# Designing a minibinder against a GlcNAc-PI de-N-acetylase

The target was a GlcNAc-PI de-N-acetylase from a member of the Patescibacteria group, an enzyme named for removing an acetyl group from a sugar-lipid. The binder was a 92-residue helical miniprotein.

Target sequence: MFFPNCKKAVFVGAHTDDEMIVAGTLRKLVKLGIEVNLLVVSYAPIPGLNKAETIAVVRPEFLNAMEHIGIAGKNVHVIGLDPRTMPDHQNEIRQTVYDFVEREKPDLAFILSNQDDHQDHAILGKICEAVMKNRVPAVIRCHYPWDFINPGRRNFFVRLSADEFETKLAVIRAYKSQHFRYDYENLFTAIVQANGLATKNKLAEAFEIAYLISGQEEE

Starting binder: MSDEELLRLLEEFIEALKEKVKNGEIDDYTFIFALLYAVFLFMNYVSEKAKRELLRFLDEVAEILNDSDIDPEEKKALKHMIKSYKKRLKKR

Folding the sequences together gives this model.
């Protein structure tokens, strides 16, 4: 059991591939029979390609990553905003996040940090926390490991099985068009192993609790 | 988990990563970053004695970083990270 009465979870990402930071946990949720829905604001850009060309390359990679996790296409939602214009579309993003949360009524949400170094991550994290307050009982911040300035805390650890970790690696590998700044496979392997030390397990993902509400709503 | 067990696990983790660097399986950036991330995970949860051991680890990492062939911009960022963590450990 992941949480008491957890039937539905969501992840809200700014770009396709953001889910890699939570992929092992998402696979665990799917294996437990928890319904997982993703909302992603934009496709990650590819230098030198226009929007249509980028989507044609990235969308198959993203759907392949979702297949590795075990999330059906009907549970994946991409708004498709141009990431270069995301700060100018905050009201639209907020309305979309609100509609998504009202439709899905999740018990658990994984979101980005509102203090992330990346502007798009921080904007979306702030919107998600504001919308989800009083609507989602468990809200968890996912941090990129290289977010050094405001790294947050690691106070929620999810132990991973070997196959859940292999899913994380498969998700990373699915994005063949992305020129990641770092060696993500080896970097995330080391990070997942370091998180494991805190849990007396070989492998773990680590997150920051934004808040948790325990207990049933009183009549 | 006791501090002694945690420091032992950290040393085993470091030695495993050193072997991977030696074999060419990971680069110096990945090794140094992973070590700094592990310090970040634990520095708020250990005793004053263990903080001194983490400071010793950070000094060792700084020496390894100085001798590495990591790109100068990445070196500068990692040096800043080390200084930041040492400051936090000394205040706690």
């Amino acid at each position: 059991m992941f949480f008491p009465n957890c039937k539905k979870a969501v992840f809200v990402g700014a770009h396709t591939d953001d889910e890699m930071i939570v992929a092992g946990t998402l696979r665990k949720l799917v294996k437990l029979g928890i319904e997982v829905n993703l909302l992603v604001v934009s496709y990650a850009p590819i230098p030198g390609l226009n929007k249509a060309e980028t989507i044609a390359v990235v969308r198959p990679e993203f759907l392949n990553a979702m297949e590795h996790i075990g999330i059906a296409g009907k549970n994946v939602h991409v708004i498709g905003l141009d990431p270069r214009t995301m700060p100018d579309h905050q009201n639209e993003i907020r309305q979309t996040v609100y509609d998504f949360v009202e439709r899905e009524k999740p018990d658990l949400a994984f979101i980005l940090s509102n203090q992330d170094d990346h502007q798009d991550h921080a904007i979306l994290g702030k919107i998600c926390e504001a919308v989800m307050k009083n609507r989602v009982p468990a809200v968890i911040r996912c941090h990129y490991p290289w977010d050094f300035i405001n790294p947050g805390r690691r106070n929620f650890f999810v132990r991973l099985s070997a196959d859940e970790f292999e899913t994380k690696l498969a998700v990373i590998r699915a994005y063949k068009s992305q020129h990641f700044r770092y060696d993500y496979e080896n970097l995330f392997t080391a990070i997942v192993q370091a998180n494991g030390l805190a849990t007396k397990n070989k492998l773990a993902e680590a997150f920051e609790i934004a808040y948790l509400i325990s207990g049933q709503e009183e009549e | 988990m006791s501090d002694e067990e945690l420091l032992r696990l950290l040393e085993e983790f470091i030695e495993a990563l050193k072997e991977k660097v030696k074999n060419g399986e990971i680069d110096d950036y990945t090794f140094i970053f992973a070590l700094l991330y592990a310090v970040f995970l634990f520095m708020n949860y250990v005793s004053e004695k263990a903080k001194r051991e983490l400071l010793r680890f950070l000094d060792e990492v700084a020496e390894i970083l100085n001798d590495s062939d990591i790109d100068p911009e990445e070196k500068k960022a990692l040096k800043h990270m080390i200084k930041s963590y040492k400051k936090r450990l000394k205040k706690r």

Every structure and binding effect described here was computed, not measured; plausible as they are, they remain predictions.

## The site and the starting interface

The target's site combined a greasy helical surface with a more polar rim. Leu187, Ala190, Ile191, Ala194 and Leu197 lay on helices, with Asn195 among them offering a polar side chain. Around them, loops supplied Trp146, Phe148, Arg154, Arg181, Tyr182 and Lys200.

The binder's second helix did most of the work. Its Phe33, Tyr37, Phe40, Leu41 and Phe42 ran across the site, while Phe13 on helix 1 sat against target Gln193, Ala194 and Leu197. On helix 4, binder Glu74 formed a salt bridge with target Arg181. Each variant below carried one substitution, made on the current lead.

## Met1→Tyr

Met1, in the loop at the binder's start, rested against target Lys200. This variant replaced its flexible, greasy side chain with an aromatic ring bearing a hydroxyl.

It scored below the starting design, which remained the current lead. The modelled Tyr1 still touched Lys200 and added hydrogen bonds to the backbone of target Leu197 and Lys200. The contacts therefore don't explain the drop: extra hydrogen bonds did not bring a better score.

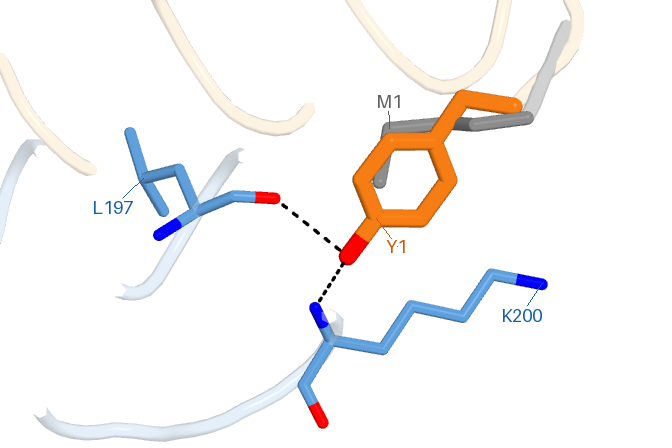
Close-up of Met1→Tyr, with the old side chain in gray, the new one in orange, and target residues Leu197 and Lys200 in blue. The close-ups each come from a single predicted structure, whose polar contacts are dashed; the text follows the consensus of the predictions, so the two can differ.

## Lys20→His

Lys20 on helix 1 made only slight contact with target Gln193. Histidine is shorter, and usually carries less positive charge.

The substitution was predicted to diminish binding, so the current lead was kept. His20 held no lasting contact with the target. Losing the longer side chain's reach toward Gln193 may have contributed, though the original contact was slim.

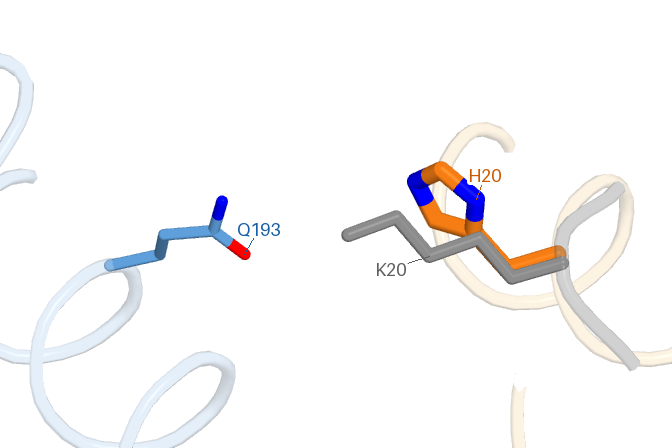
Close-up of Lys20→His, showing target residue Gln193.

## Tyr37→Phe

Tyr37, in helix 2, lay against target Ile191, Ala194 and Asn195, and also hydrogen-bonded to Asn195. Phenylalanine keeps the ring but drops the hydroxyl.

This one was predicted to be damaging, by a large margin, and was not carried forward. Phe37 kept all three neighbors and gained contact with target Pro145, but the hydrogen bond to Asn195 was gone. Elsewhere, Lys20 gained a hydrogen bond to Gln193, while Glu74 lost its salt bridge with Arg181. The likely reason is the missing hydroxyl, which left a polar neighbor without its partner.

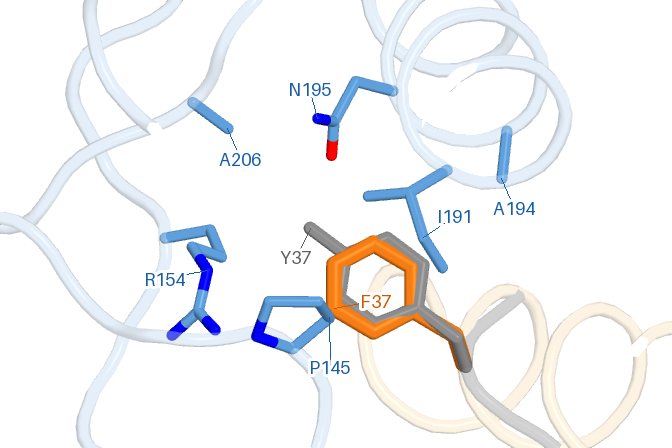
Close-up of Tyr37→Phe, showing target residues Pro145, Arg154, Ile191, Ala194, Asn195 and Ala206.

## Phe33→Asn

Phe33, one turn before Tyr37 on helix 2, touched a broad group of target residues: Pro145, Trp146, Phe148, Leu187 and Ile191. Asparagine is smaller and polar.

The variant ranked higher than the starting design and became the current lead. Asn33 kept only Phe148 and Leu187. Nearby, Leu36 came into contact with Phe148, and Tyr37 gained a hydrogen bond to target Arg154. One plausible reading is that a smaller, polar residue suited this mixed part of the site better than a bulky ring, even with fewer contacts of its own.

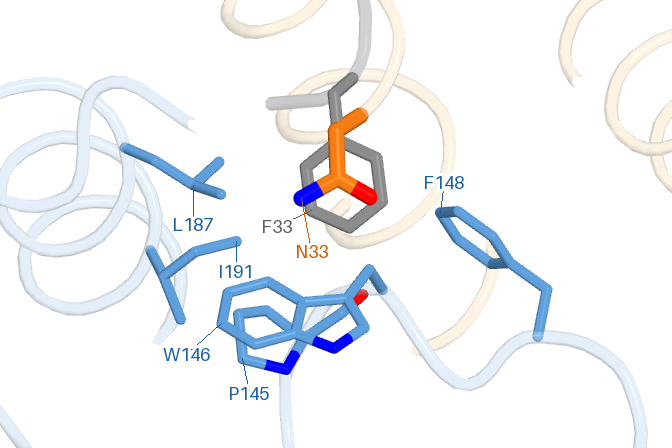
Close-up of Phe33→Asn, showing target residues Pro145, Trp146, Phe148, Leu187 and Ile191.

## Asn33→Leu

The same position was then changed again. Asn33 touched target Phe148 and Leu187; leucine is greasy, but smaller than the original phenylalanine.

By the score, the variant was inferior, and Asn33 stayed in the current lead. Leu33 held both neighbors and added Tyr182, while Glu74 lost its hydrogen bond to that same tyrosine. Since phenylalanine and leucine both scored below asparagine, polarity probably mattered here, not size alone.

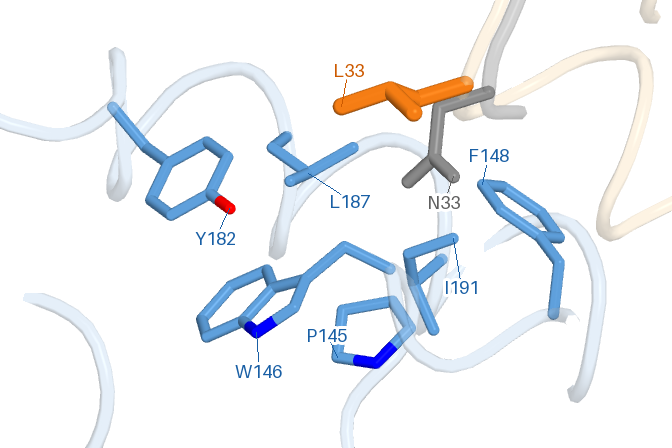
Close-up of Asn33→Leu, showing target residues Pro145, Trp146, Phe148, Tyr182, Leu187 and Ile191.

## Leu17→Ile

Leu17 on helix 1 grazed target Ala190. Isoleucine has the same atoms in a different arrangement, branching closer to the backbone.

For so modest a substitution the predicted loss was large, and the current lead went unchanged. Ile17 grazed Ala190 and Gln193. Tyr37 picked up Pro145, while Asn33 lost Leu187. These small shifts don't account for the size of the fall.

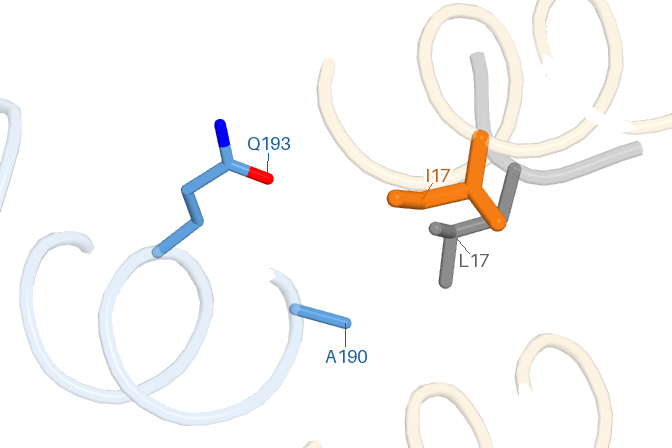
Close-up of Leu17→Ile, showing target residues Ala190 and Gln193.

## Ala77→Lys

Ala77 on helix 4 had no lasting contact with the target. Lysine brought a long, positively charged side chain.

The substitution was predicted to be tolerated: the score hardly moved, and the current lead kept its alanine. Lys77 formed a hydrogen bond to the backbone of target Trp146. That bond may have been offset by the cost of holding a flexible side chain in place.

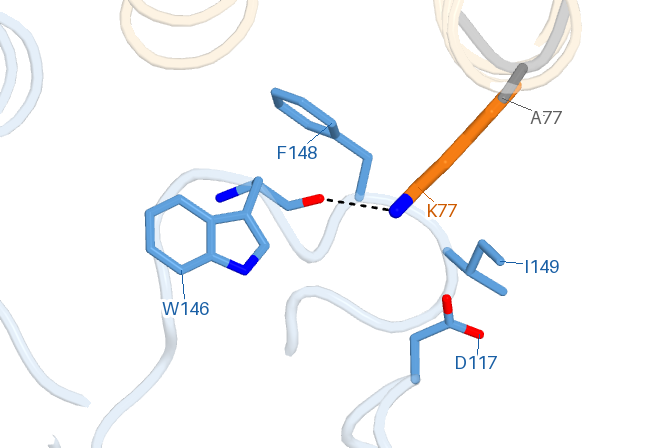
Close-up of Ala77→Lys, showing target residues Asp117, Trp146, Phe148 and Ile149.

## Leu10→Lys

Leu10, near the middle of helix 1, lightly touched target Leu197. Here lysine replaced a greasy side chain with a charged one.

The variant scored far below the current lead and was set aside. Lys10 had no lasting contact with the target. Met1 lost Lys200, Asn33 lost Leu187, and Glu74 lost its hydrogen bond to Tyr182, although Tyr37 gained Pro145. A charge probably suited this position poorly, beside a greasy target residue.

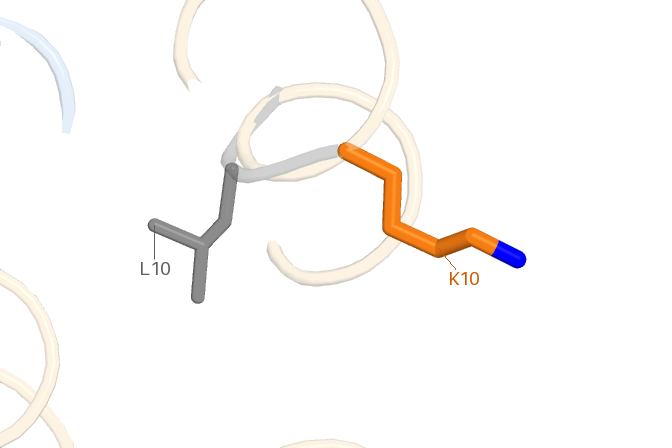
Close-up of Leu10→Lys, with the old binder laid onto the new pose and no target residue close enough to be drawn.

## Tyr85→Trp

Tyr85 on helix 4 brushed against target Phe148. Tryptophan is also aromatic, but larger, and it lacks the hydroxyl.

This variant ranked lower, leaving the current lead in place. Trp85 made fuller contact with Phe148, and Tyr37 gained Pro145 and Phe148, but Asn33 lost Leu187. More aromatic contact did not improve the score; the added bulk may have fitted poorly.

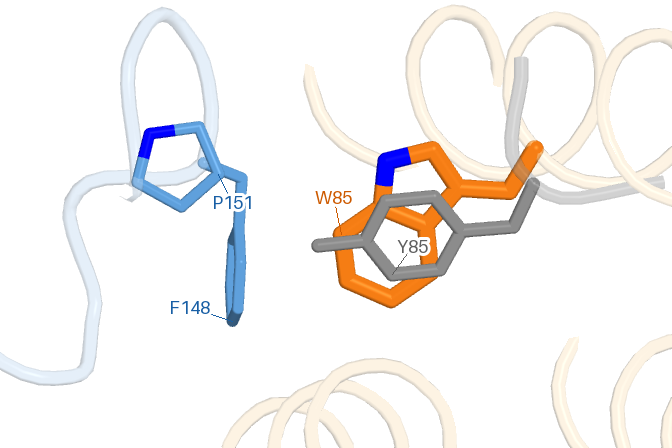
Close-up of Tyr85→Trp, showing target residues Phe148 and Pro151.

## Leu41→Ile

In the current lead, Leu41 on helix 2 packed against target Arg154, Phe157 and Ala194. Isoleucine kept the size and greasiness but changed the shape.

It was predicted to diminish binding and was not adopted. Ile41 retained Arg154 and Phe157 but lost Ala194. Tyr29 gained Phe148, while Leu36 lost Phe148 and Glu74 lost its hydrogen bond to Tyr182. The altered shape probably filled this spot less well.

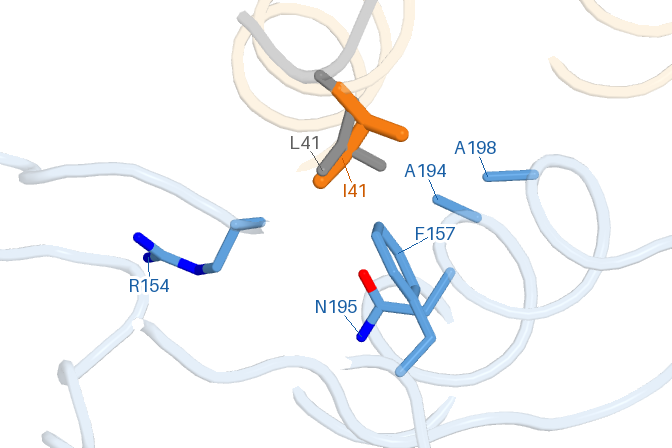
Close-up of Leu41→Ile, showing target residues Arg154, Phe157, Ala194, Asn195 and Ala198.

## Leu36→Gly

Leu36, also on helix 2, packed against target Phe148. Glycine has no side chain beyond a hydrogen, and it usually makes a helix more flexible.

The substitution was predicted to boost binding, and this variant became the current lead, alongside the earlier Asn33. Gly36 itself had no lasting target contact, while Ala77 on helix 4 moved into contact with Phe148. Relief of crowding around that ring is possible, but the contacts alone don't establish it.

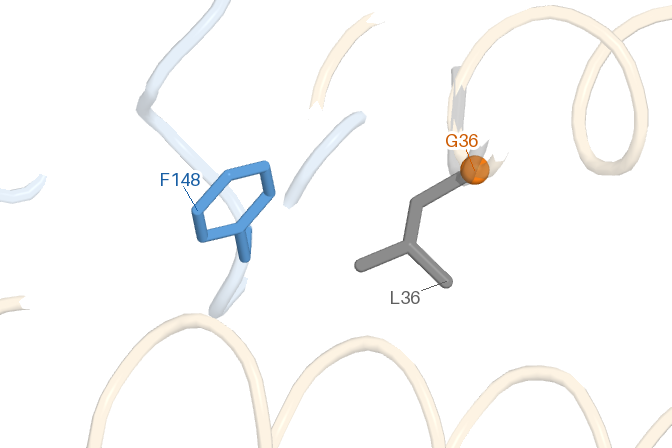
Close-up of Leu36→Gly, showing target residue Phe148.

## Leu78→Arg

Leu78 on helix 4 also packed against target Phe148. Arginine is longer and positively charged.

The predicted effect was strongly damaging, and Leu78 was retained. Arg78 still touched Phe148, and Phe13 and Tyr37 gained Ala190 and Pro145 respectively. Against that, Asn33 lost a hydrogen bond to the backbone of Pro145, and Glu74 lost both its salt bridge with Arg181 and its hydrogen bond to Tyr182. A charged side chain was probably a poor replacement for a greasy one here.

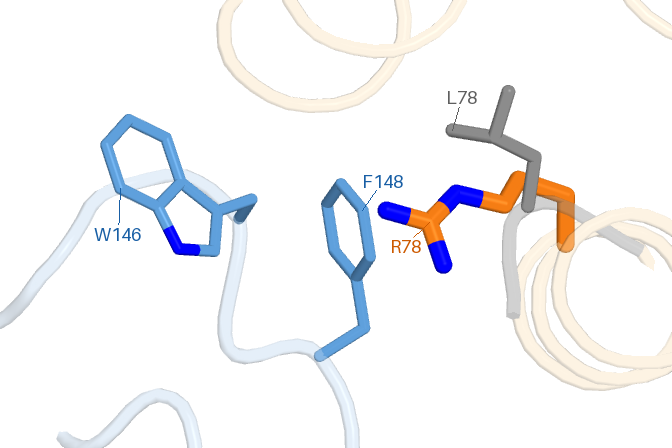
Close-up of Leu78→Arg, showing target residues Trp146 and Phe148.

## Phe13→Tyr

Phe13 on helix 1 packed against target Gln193, Ala194 and Leu197. Tyrosine retains the ring and adds a hydroxyl.

The score was practically level, so the current lead kept phenylalanine. Tyr13 held all three neighbors and formed a hydrogen bond to the backbone of Ala190. The preserved ring plausibly explains why the swap was tolerated.

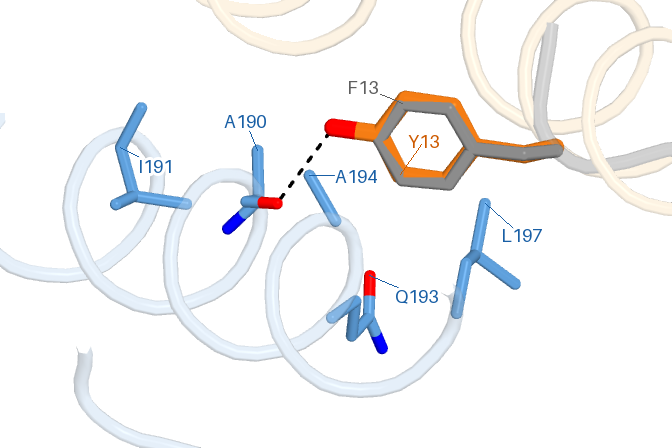
Close-up of Phe13→Tyr, showing target residues Ala190, Ile191, Gln193, Ala194 and Leu197.

## Phe13→Lys

At the same position, facing the same three target residues, lysine exchanged the aromatic ring for a flexible, charged chain.

This variant fell far below the current lead and was dropped. The prediction gave no trustworthy placement of the binder, so no new contacts can be described. Taken with the tyrosine result, this suggests that an aromatic ring mattered at position 13.

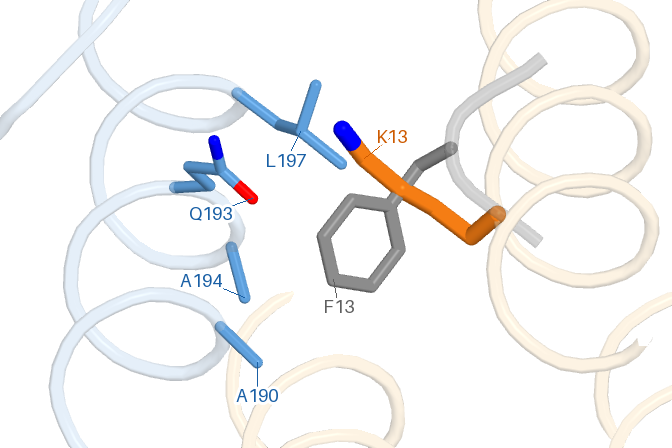
Close-up of Phe13→Lys, with the variant laid onto the earlier design's pose and target residues Ala190, Gln193, Ala194 and Leu197 shown.

## Arg88→Thr

Arg88, toward the end of helix 4, only skimmed target Pro151. Threonine is much shorter and uncharged.

The two designs scored about the same, and Arg88 stayed. Thr88 had no lasting target contact, while Leu10 packed more fully against Leu197. With so little contact to lose, a neutral result is unsurprising.

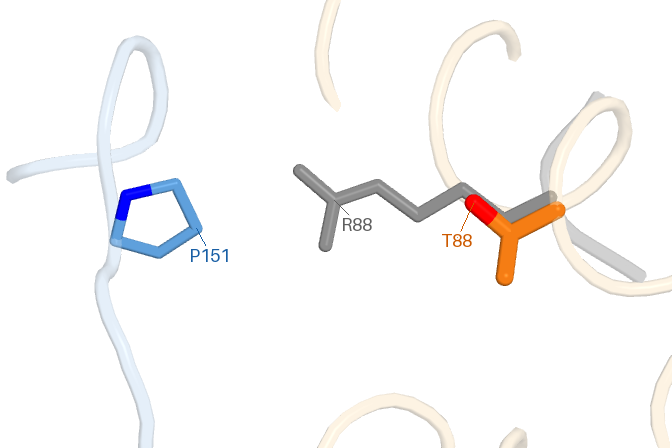
Close-up of Arg88→Thr, showing target residue Pro151.

## The final design

The best design overall was the starting binder with Phe33→Asn and Leu36→Gly. It ranked above the start, and its interface was predicted with confidence.

Final binder: MSDEELLRLLEEFIEALKEKVKNGEIDDYTFINALGYAVFLFMNYVSEKAKRELLRFLDEVAEILNDSDIDPEEKKALKHMIKSYKKRLKKR

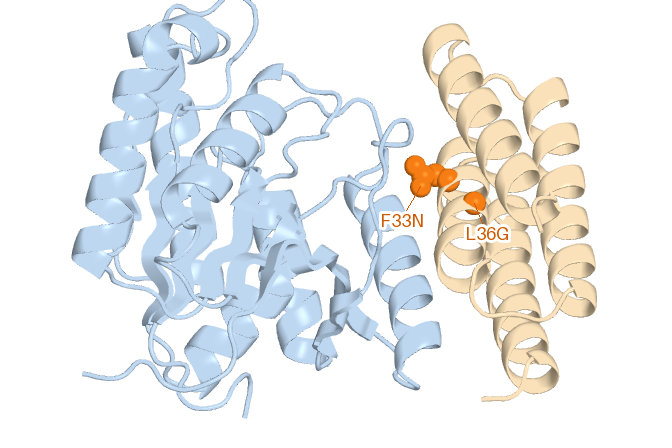
The whole final complex, with the target in pale blue, the binder in pale orange, and the side chains that differ from the start as orange spheres.

## What this target wants from a binder

The predictions favored an aromatic side chain at position 13, against Gln193, Ala194 and Leu197: phenylalanine and tyrosine scored alike, while lysine did not hold up. At position 37 they favored tyrosine, whose ring met the greasy helices and whose hydroxyl served the polar neighbors. Leucine was preferred at 41, where even isoleucine scored lower.

Position 33 called for something small and polar; asparagine outscored both greasy residues tried. Glycine at 36 also helped, for reasons that remain unclear, and no other replacement was tried there.

Leucine was favored at 10, 17 and 78. Lysine at 10 and arginine at 78 were costly, so charge is best avoided at those two positions. The sensitivity at 17 remains unexplained. Methionine at 1, lysine at 20 and tyrosine at 85 each outscored the single alternative tried.

Positions 77 and 88 were forgiving. Glu74, which paired with Arg181 and Tyr182, looks worth keeping, but it was never changed directly; the same caution applies to Phe40 and Phe42. The broader lesson is that contact alone was a poor guide: several variants gained contacts and still scored lower, while both improvements gave up contacts at the substituted position.